# Tuning an antibody against a Planctomycetia TIGR03067 protein

The target, a TIGR03067 domain-containing protein from Planctomycetia: MADDESADTKDQTVQGTWVLQSAIAEGSTVLTKGAAEITLGKETYLTRMSGNVVDKGTYIENKNQKPWRMDLVSKQLDGKLQAIYKLEKGQLIVCYAIGKDTMRPKAFDAGRPGVVVITYKRK

The starting antibody Fv: VH: QVQLVQSGAEVKKPGSSVKVSCKASGGTSSSYAISWVRQAPGQGLEWMGGIIMRSGTANYAQKFQGRVTITADESTSTAYMELSSLRSEDTAVYYCARAEYFPFIATILYWGRGTLVTVSS VL: DIQMTQSPSTLSASVGDRVTITCRASEGDIAYVAWYQQKPGKAPKLLIYKNSNLQSGVPSRFSGSRSGTEFTLTISSLQPDDFATYYCQQENILSGTFGGGTKVEIK

Here is the predicted structure of the unmutated complex.
């Protein structure tokens, strides 16, 4: 049986269009399946709801630490989201703190006050 | 400090439309949403919809889908709510409210004074 | 749209009473609820946001909590200024529905 660990790491990309499956805060669903899409380009992103752009900006990944980090500079928020993310089972999972004075989360804990965990599936 | 100035009271006939404006001023950020909430005499608060000001993207309560249009002019910090095919039960005070927006979460912090719309034959 | 069922619709109480008002979401999960106070002829005023955060300037006798799909506003010791109508609201830009309101009246 071949070891699949290296191939997954090397070929994983966040680029593409992803459909929101859930957004969970404090253990409860904030958004229903299909409520939003995110399109990640090389250094840019767009978020759409019902076909309309609701946010756009740039992003930077850092895979030198676990969990992997993503910084999103949001035009809609006029600010930065300091996130952690992972790619698992065909899903993009992103976690960041809710609000302006936010520290990067250390874990994907949707029960923890003040964070949201968003699960996307490739379109 | 944030201020919300709404257009003045209106008297309308059944079958017509009304367009209410809401100008937001003050505050240090253009990253906010405007919600429209109405209250018929003696009744509770009813969310009609809201708009993300910078993107112009509106969302509507199911009850009003097809009759309400919410728009925004970010350059003047003004939101508009237009309700068509008016009926007597649309008589209400129409509030605009400014919400702190953080992706998909909206907390109303500031309310306008309201605009009375009376629909009568 | 998620319905917010607020109870009771009317509550008679005396100064000094502990008052509890609840809202329940009809379907799905919701994470955050805000609570508003409204007096006749006035726009609503924010009391509590994100379930339990007290807005600046609101007296500490007001508190909010969540248990499952049930959200609660509590006034620990009712004061004369607290006779008003109270509303809960889902804090969601896609669906910001309000509860039906609770009128708190003097007994």
């Amino acid at each position: 049986m071949a070891d699949d660990e290296s191939a997954d790491t090397k070929d994983q990309t966040v680029q593409g269009t992803w459909v929101l499956q859930s957004a969970i805060a404090e253990g409860s669903t904030v958004l229903t399946k299909g409520a939003a899409e995110i399109t990640l380009g090389k250094e840019t992103y767009l978020t759409r709801m019902s076909g309309n752009v609701v946010d756009k900006g740039t992003y930077i990944e850092n895979k030198n630490q676990k969990p992997w980090r993503m910084d999103l500079v949001s035009k809609q928020l006029d600010g930065k989201l300091q996130a952690i993310y992972k790619l698992e089972k065909g899903q993009l999972i992103v976690c960041y703190a809710i609000g302006k004075d936010t520290m990067r989360p250390k874990a994907f804990d949707a029960g923890r006050p003040g964070v949201v965990v968003i699960t996307y599936k490739r379109k | 400090q944030v201020q919300l100035v709404q257009s003045g009271a209106e008297v309308k006939k059944p079958g017509s439309s009304v367009k209410v404006s809401c100008k937001a001023s003050g505050g240090t950020s253009s990253s906010y949403a405007i919600s429209w909430v109405r209250q018929a005499p003696g009744q509770g608060l009813e969310w009609m919809g809201g708009i993300i000001m910078r993107s112009g993207t509106a969302n509507y309560a199911q009850k009003f889908q097809g009759r309400v249009t919410i728009t925004a002019d970010e350059s003047t910090s003004t939101a508009y709510m237009e309700l068509s095919s008016l009926r007597s039960e649309d008589t209400a005070v129409y509030y605009c409210a400014r919400a702190e927006y953080f992706p998909f979460i909206a907390t109303i912090l500031y309310w306008g004074r309201g605009t009375l719309v009376t629909v009568s034959s | 749209d998620i319905q917010m069922t607020q109870s009771p619709s009317t509550l008679s109480a005396s100064v000094g009473d502990r008052v509890t008002i609840t809202c329940r979401a009809s379907e799905g999960d919701i994470a955050y609820v805000a609570w508003y106070q409204q007096k006749p002829g006035k726009a609503p005023k924010l009391l509590i946001y994100k379930n339990s955060n007290l807005q600046s300037g609101v007296p500490s006798r007001f508190s909010g909590s969540r248990s499952g799909t049930e959200f609660t506003l509590t006034i620990s010791s009712l004061q004369p200024d607290d006779f008003a109508t109270y509303y809960c609201q889902q804090e969601n830009i896609l669906s910001g529905t309000f509860g039906g309101g609770t009128k708190v009246e003097i007994k």

The heavy-chain loops initially met target N52–V54 and K75–L77, with CDR-H3 also reaching L31 and M49. The light-chain CDR-L1 loop lay along target A25–V30. Numbering is sequential within each chain.

All structures and binding effects here were computed, not measured, and may be mistaken. Each mutant was built on the running best and replaced it only if predicted to bind better.

## 1. Heavy-chain F104→Y/light-chain I30→L

Heavy-chain F104, in CDR-H3, packed against target L31 and M49, while light-chain I30, in CDR-L1, grazed target T29. The mutant was predicted to bind more weakly, with no reliable pose. A hydroxyl may suit that greasy patch poorly, though either substitution could have been responsible.

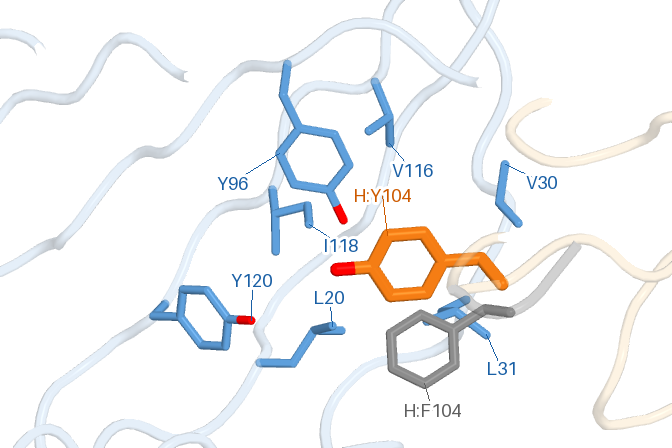
Heavy-chain F104→Y overlaid on the earlier pose near target L31 and I118, with the old side chain gray, the new orange and the target blue. Only one of the repeated predictions is pictured each time, with dashes for its possible hydrogen bonds; only those that persist from model to model count as bonds in the text.

## 2. Light-chain D29→R/A31→N

In CDR-L1, D29 rested on target T29, and A31 on target S28 and V30. Together the substitutions appeared to compromise predicted binding. No dependable pose emerged to show whether the charge reversal or added bulk mattered.

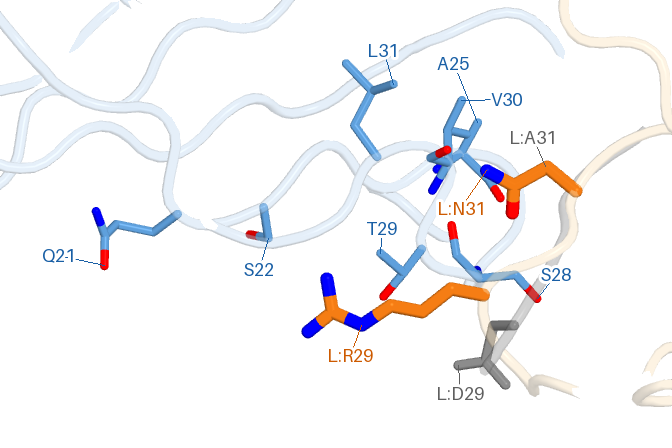
Light-chain D29→R/A31→N overlaid on the earlier pose beside target S28, T29 and V30.

## 3. Heavy-chain F104→I

This time the ring against target L31 and M49 was replaced on its own. The modelled hold on the target weakened, and the pose was uncertain. Isoleucine is also hydrophobic, so phenylalanine's reach or flat shape probably mattered.

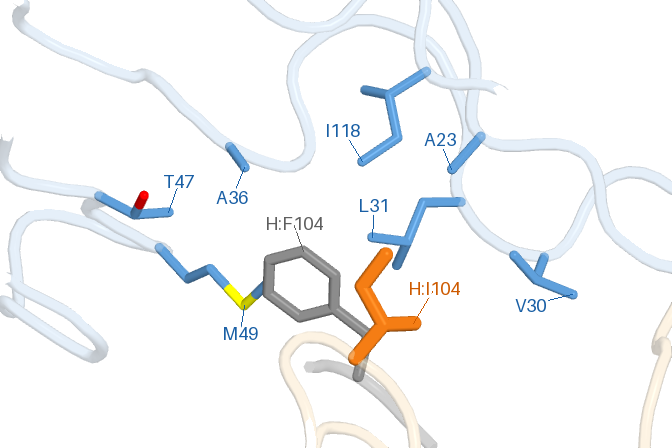
Heavy-chain F104→I with target L31, A36, M49 and I118.

## 4. Heavy-chain S31→L

S31, in CDR-H1, hydrogen-bonded to the backbone of target Q76 and touched L77. The mutant was a weaker predicted binder than the running best and had no convincing pose. Leucine lacks the hydroxyl and may have crowded the site.

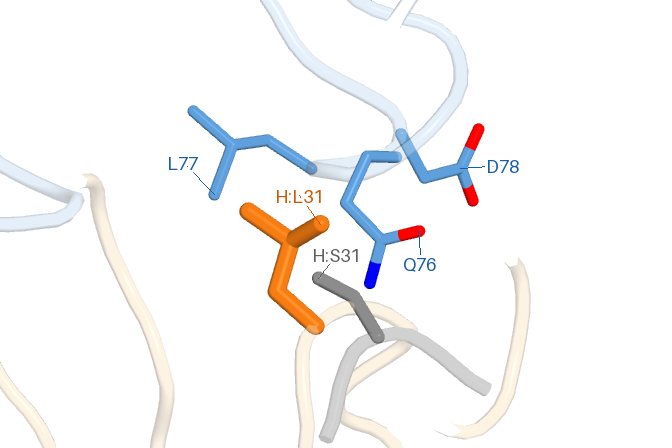
Heavy-chain S31→L overlaid on the earlier pose near target Q76, L77 and D78.

## 5. Heavy-chain S31→T/Y101→S

Both S31 and Y101, in CDR-H3, contacted target Q76. Of mutant and parent, the mutant was predicted to be the weaker, with an unresolved pose. Threonine's extra methyl or the missing ring could explain it.

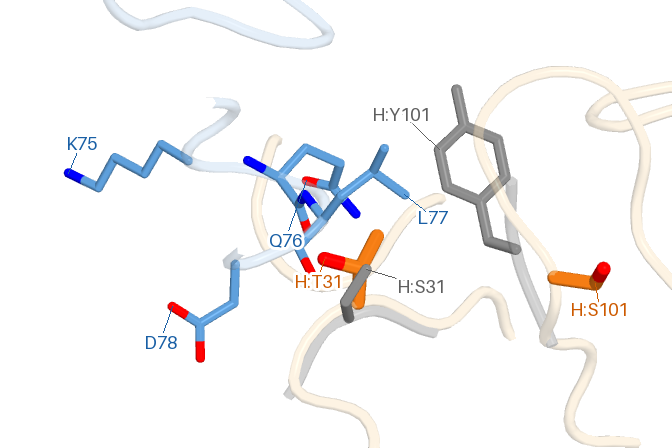
Heavy-chain S31→T/Y101→S overlaid on the earlier pose by target K75–D78.

## 6. Heavy-chain S30→N/R54→N

S30, in CDR-H1, had no lasting contact. R54, in CDR-H2, lay against target K75 and Q76, hydrogen-bonding to the K75 backbone. The pair appeared to boost predicted binding and was kept.

Heavy-chain N54 bonded to the backbones of both target residues, while heavy-chain N30 brushed target D78. A short, neutral amide may suit this lysine-bearing loop, but neither substitution was tested alone.

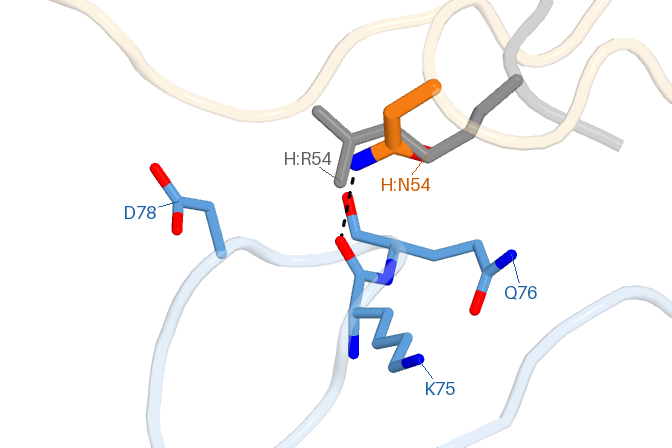
Heavy-chain R54→N with target K75, Q76 and D78.

## 7. Heavy-chain N54→K/N59→D

In CDR-H2, N54 held the backbone of target K75 and Q76, and N59 hydrogen-bonded to target N52. The mutant's computed hold was far weaker, with no trustworthy pose. Swapping both amides for charges may have disrupted those bonds, though their shares of the loss are unknown.

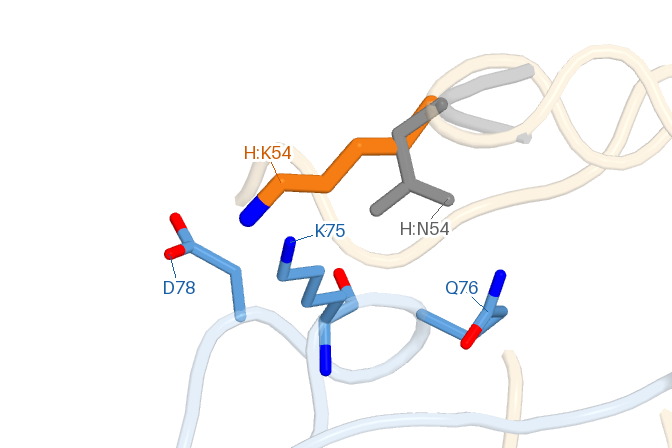
Heavy-chain N54→K overlaid on the earlier pose near target K75, Q76 and D78.

## 8. Heavy-chain Y32→L

Y32, in CDR-H1, only skimmed target Q76. The mutant was expected to bind less well than the running best. Leucine made no consistent contact, and neighboring heavy-chain S31 lost its hydrogen bonds to the target Q76 and L77 backbone. The tyrosine may have helped position its loop.

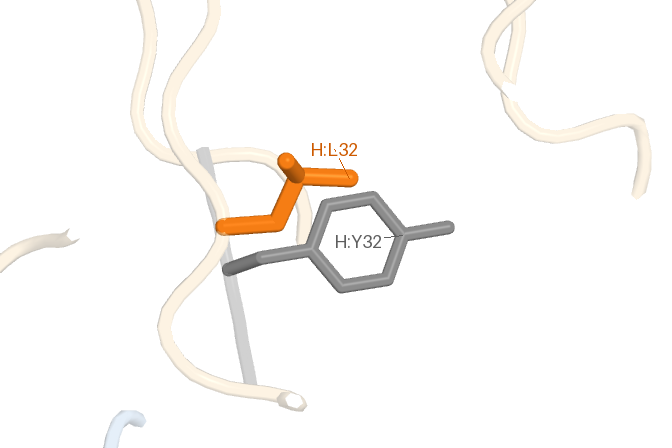
Heavy-chain Y32→L, with no target residue near enough to draw.

## 9. Heavy-chain S55→L

S55, in CDR-H2, sat against target Q76. The mutant was predicted to be much the stronger binder and became the running best.

Leucine reached target V54, K56 and K75. Lysines have long hydrocarbon stems beneath their charged tips, so these residues probably offered a nonpolar surface that serine was too small to cover.

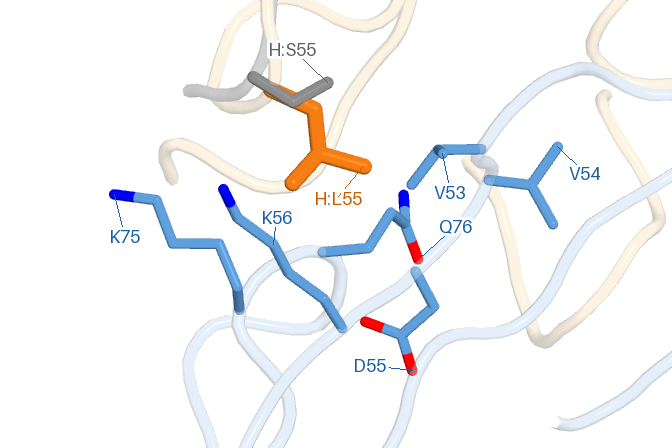
Heavy-chain S55→L with target V54, K56, K75 and Q76.

## 10. Heavy-chain I52→R

I52, in CDR-H2, packed against target V54. The substitution appeared to harm predicted binding. Arginine only grazed target V53, V54 and Q76, likely trading a snug hydrophobic contact for a charge with no partner.

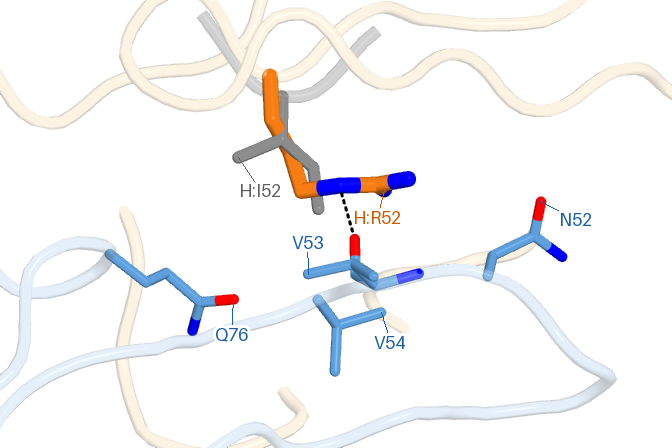
Heavy-chain I52→R with target V53, V54 and Q76.

## 11. Light-chain D29→L

By now D29 made only glancing contact with target T32. With leucine, the modelled hold was stronger, and the substitution was carried forward.

Light-chain L29 packed against target A35 and formed a backbone-to-backbone hydrogen bond with T32. Light-chain A31 gained a similar bond with target V30. A nonpolar anchor may have settled CDR-L1 along the target's backbone.

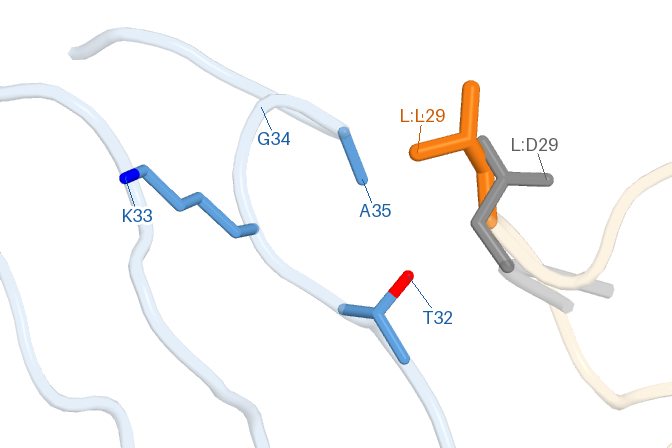
Light-chain D29→L beside target T32–A35.

## 12. Heavy-chain T57→Q

T57, in CDR-H2, touched target N52 and V53 and hydrogen-bonded to the V53 backbone. The mutant fell below the running best in predicted binding. Glutamine bonded to target N52 but gave up the packing and backbone bond, suggesting that the shorter side chain fitted this strand better.

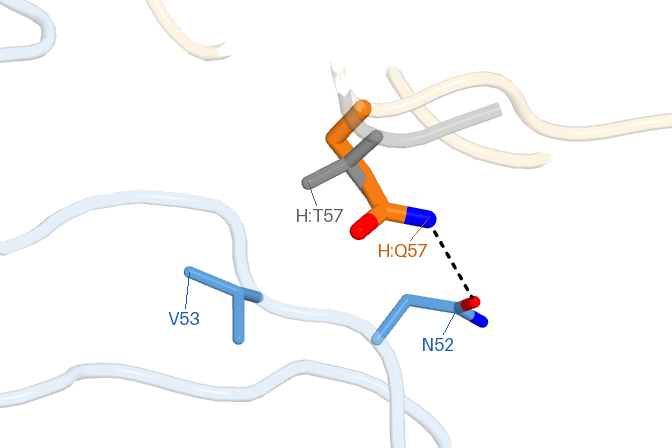
Heavy-chain T57→Q with target N52 and V53.

## 13. Heavy-chain S31→T/light-chain I30→R

Heavy-chain S31 still bonded to the target Q76 backbone, and light-chain I30 now packed against target L31 and M49. The mutant was the weaker binder in the prediction.

Threonine touched target Q76–D78 without the hydrogen bond, and arginine merely brushed target V30 and L31. Either loss could have been costly.

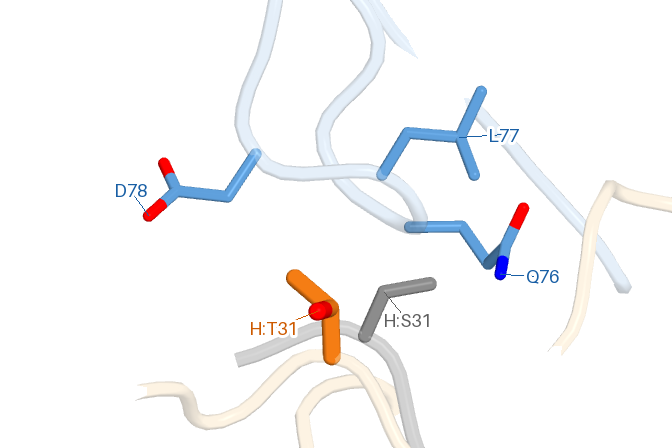
Heavy-chain S31→T with target Q76, L77 and D78.

## 14. Heavy-chain S31→Y

Here tyrosine replaced the serine against target Q76 and L77. This appeared to reduce predicted binding.

The new residue hydrogen-bonded to the backbones of target V54 and Q76, but heavy-chain N54 lost its bonds to target K75 and Q76. As with the other replacements for this serine, extra bulk may have been the problem.

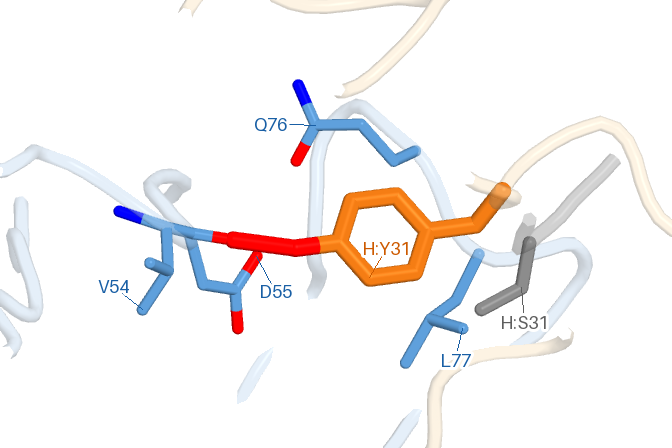
Heavy-chain S31→Y with target V54, Q76 and L77.

## 15. Heavy-chain Y101→I/light-chain A31→N

Heavy-chain Y101 lay against target Q76 and L77, while light-chain A31 touched target V30 and bonded to its backbone. The computed hold strengthened, and both substitutions were kept.

Isoleucine retained the target Q76 contact, and asparagine preserved those with V30. In CDR-L3, light-chain I93 gained target M49 and light-chain L94 gained target V54. The interface may have shifted favorably, but neither substitution can be credited alone.

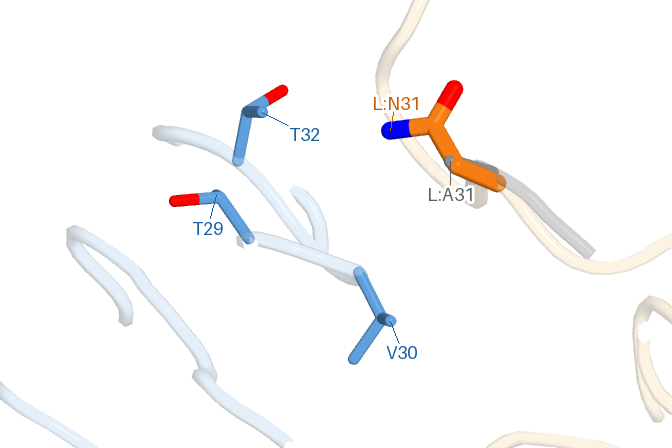
Light-chain A31→N with target T29, V30 and T32.

## 16. Heavy-chain I101→N

I101 packed against target Q76. The mutant was about level with the running best in predicted binding and was not kept. Asparagine maintained the contact and added a hydrogen bond to the Q76 backbone, perhaps just repaying the cost of shedding water from a polar group.

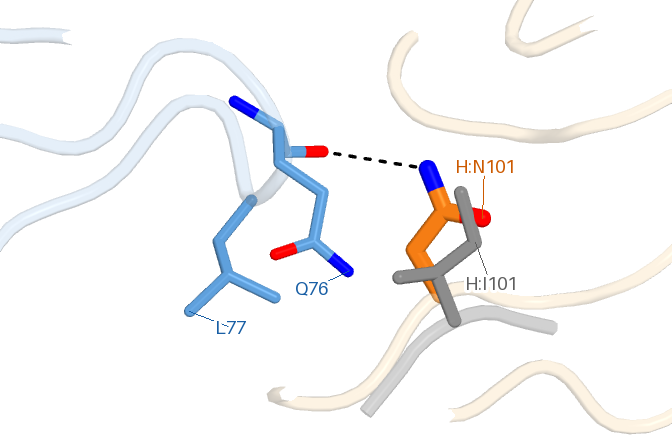
Heavy-chain I101→N with target Q76 and L77.

## 17. Heavy-chain L55→F/F104→L

L55 covered target V54, K56, K75 and Q76, while F104 nestled among target L31, A36, M49 and I118. The mutant was predicted to bind more weakly.

Phenylalanine at heavy-chain 55 gained target V53 and D55 but lost Q76, and leucine at heavy-chain 104 no longer reached target I118. That shortfall fits the earlier isoleucine result, although either substitution may have contributed.

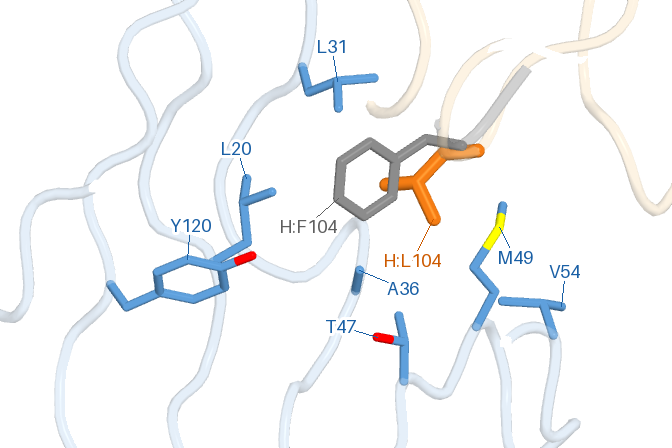
Heavy-chain F104→L with target L31, A36 and M49.

## The overall best

Mutant 15, carrying heavy-chain S30→N/R54→N/S55→L/Y101→I and light-chain D29→L/A31→N, had a confidently modelled interface and far better predicted binding than the start.

Its sequence: VH: QVQLVQSGAEVKKPGSSVKVSCKASGGTSNSYAISWVRQAPGQGLEWMGGIIMNLGTANYAQKFQGRVTITADESTSTAYMELSSLRSEDTAVYYCARAEIFPFIATILYWGRGTLVTVSS VL: DIQMTQSPSTLSASVGDRVTITCRASEGLINYVAWYQQKPGKAPKLLIYKNSNLQSGVPSRFSGSRSGTEFTLTISSLQPDDFATYYCQQENILSGTFGGGTKVEIK

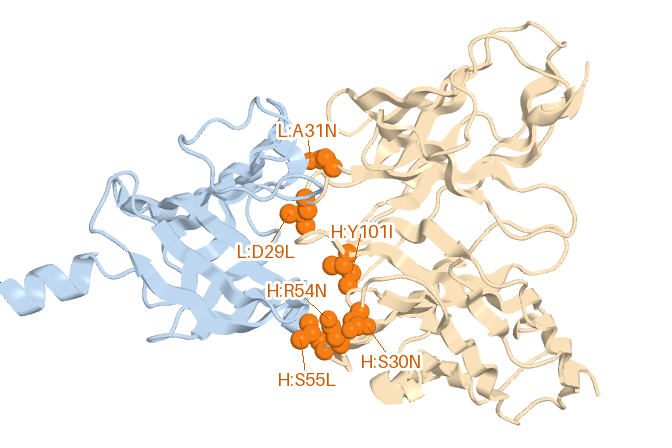
The final complex, with the target pale blue, the binder pale orange and the substituted side chains as orange spheres.

## What this target wants

The predictions favor hydrophobic side chains on three patches: heavy-chain L55 and I52 around target V54, heavy-chain F104 among target L31, A36, M49 and I118, and light-chain L29 against target A35. Light-chain I30, I93 and L94 add nonpolar packing nearby.

Along the target's exposed backbone, they favor compact polar residues: heavy-chain S31 and N54 at target K75–Q76, and heavy-chain T57 at target V53. CDR-L1 pairs its own backbone with target V30 and T32. Heavy-chain 101 accepts isoleucine or asparagine about equally.

They argue against enlarging heavy-chain S31 or T57, removing the rings of heavy-chain Y32 or F104, or putting a charge where a hydrophobic residue packs, as at heavy-chain I52.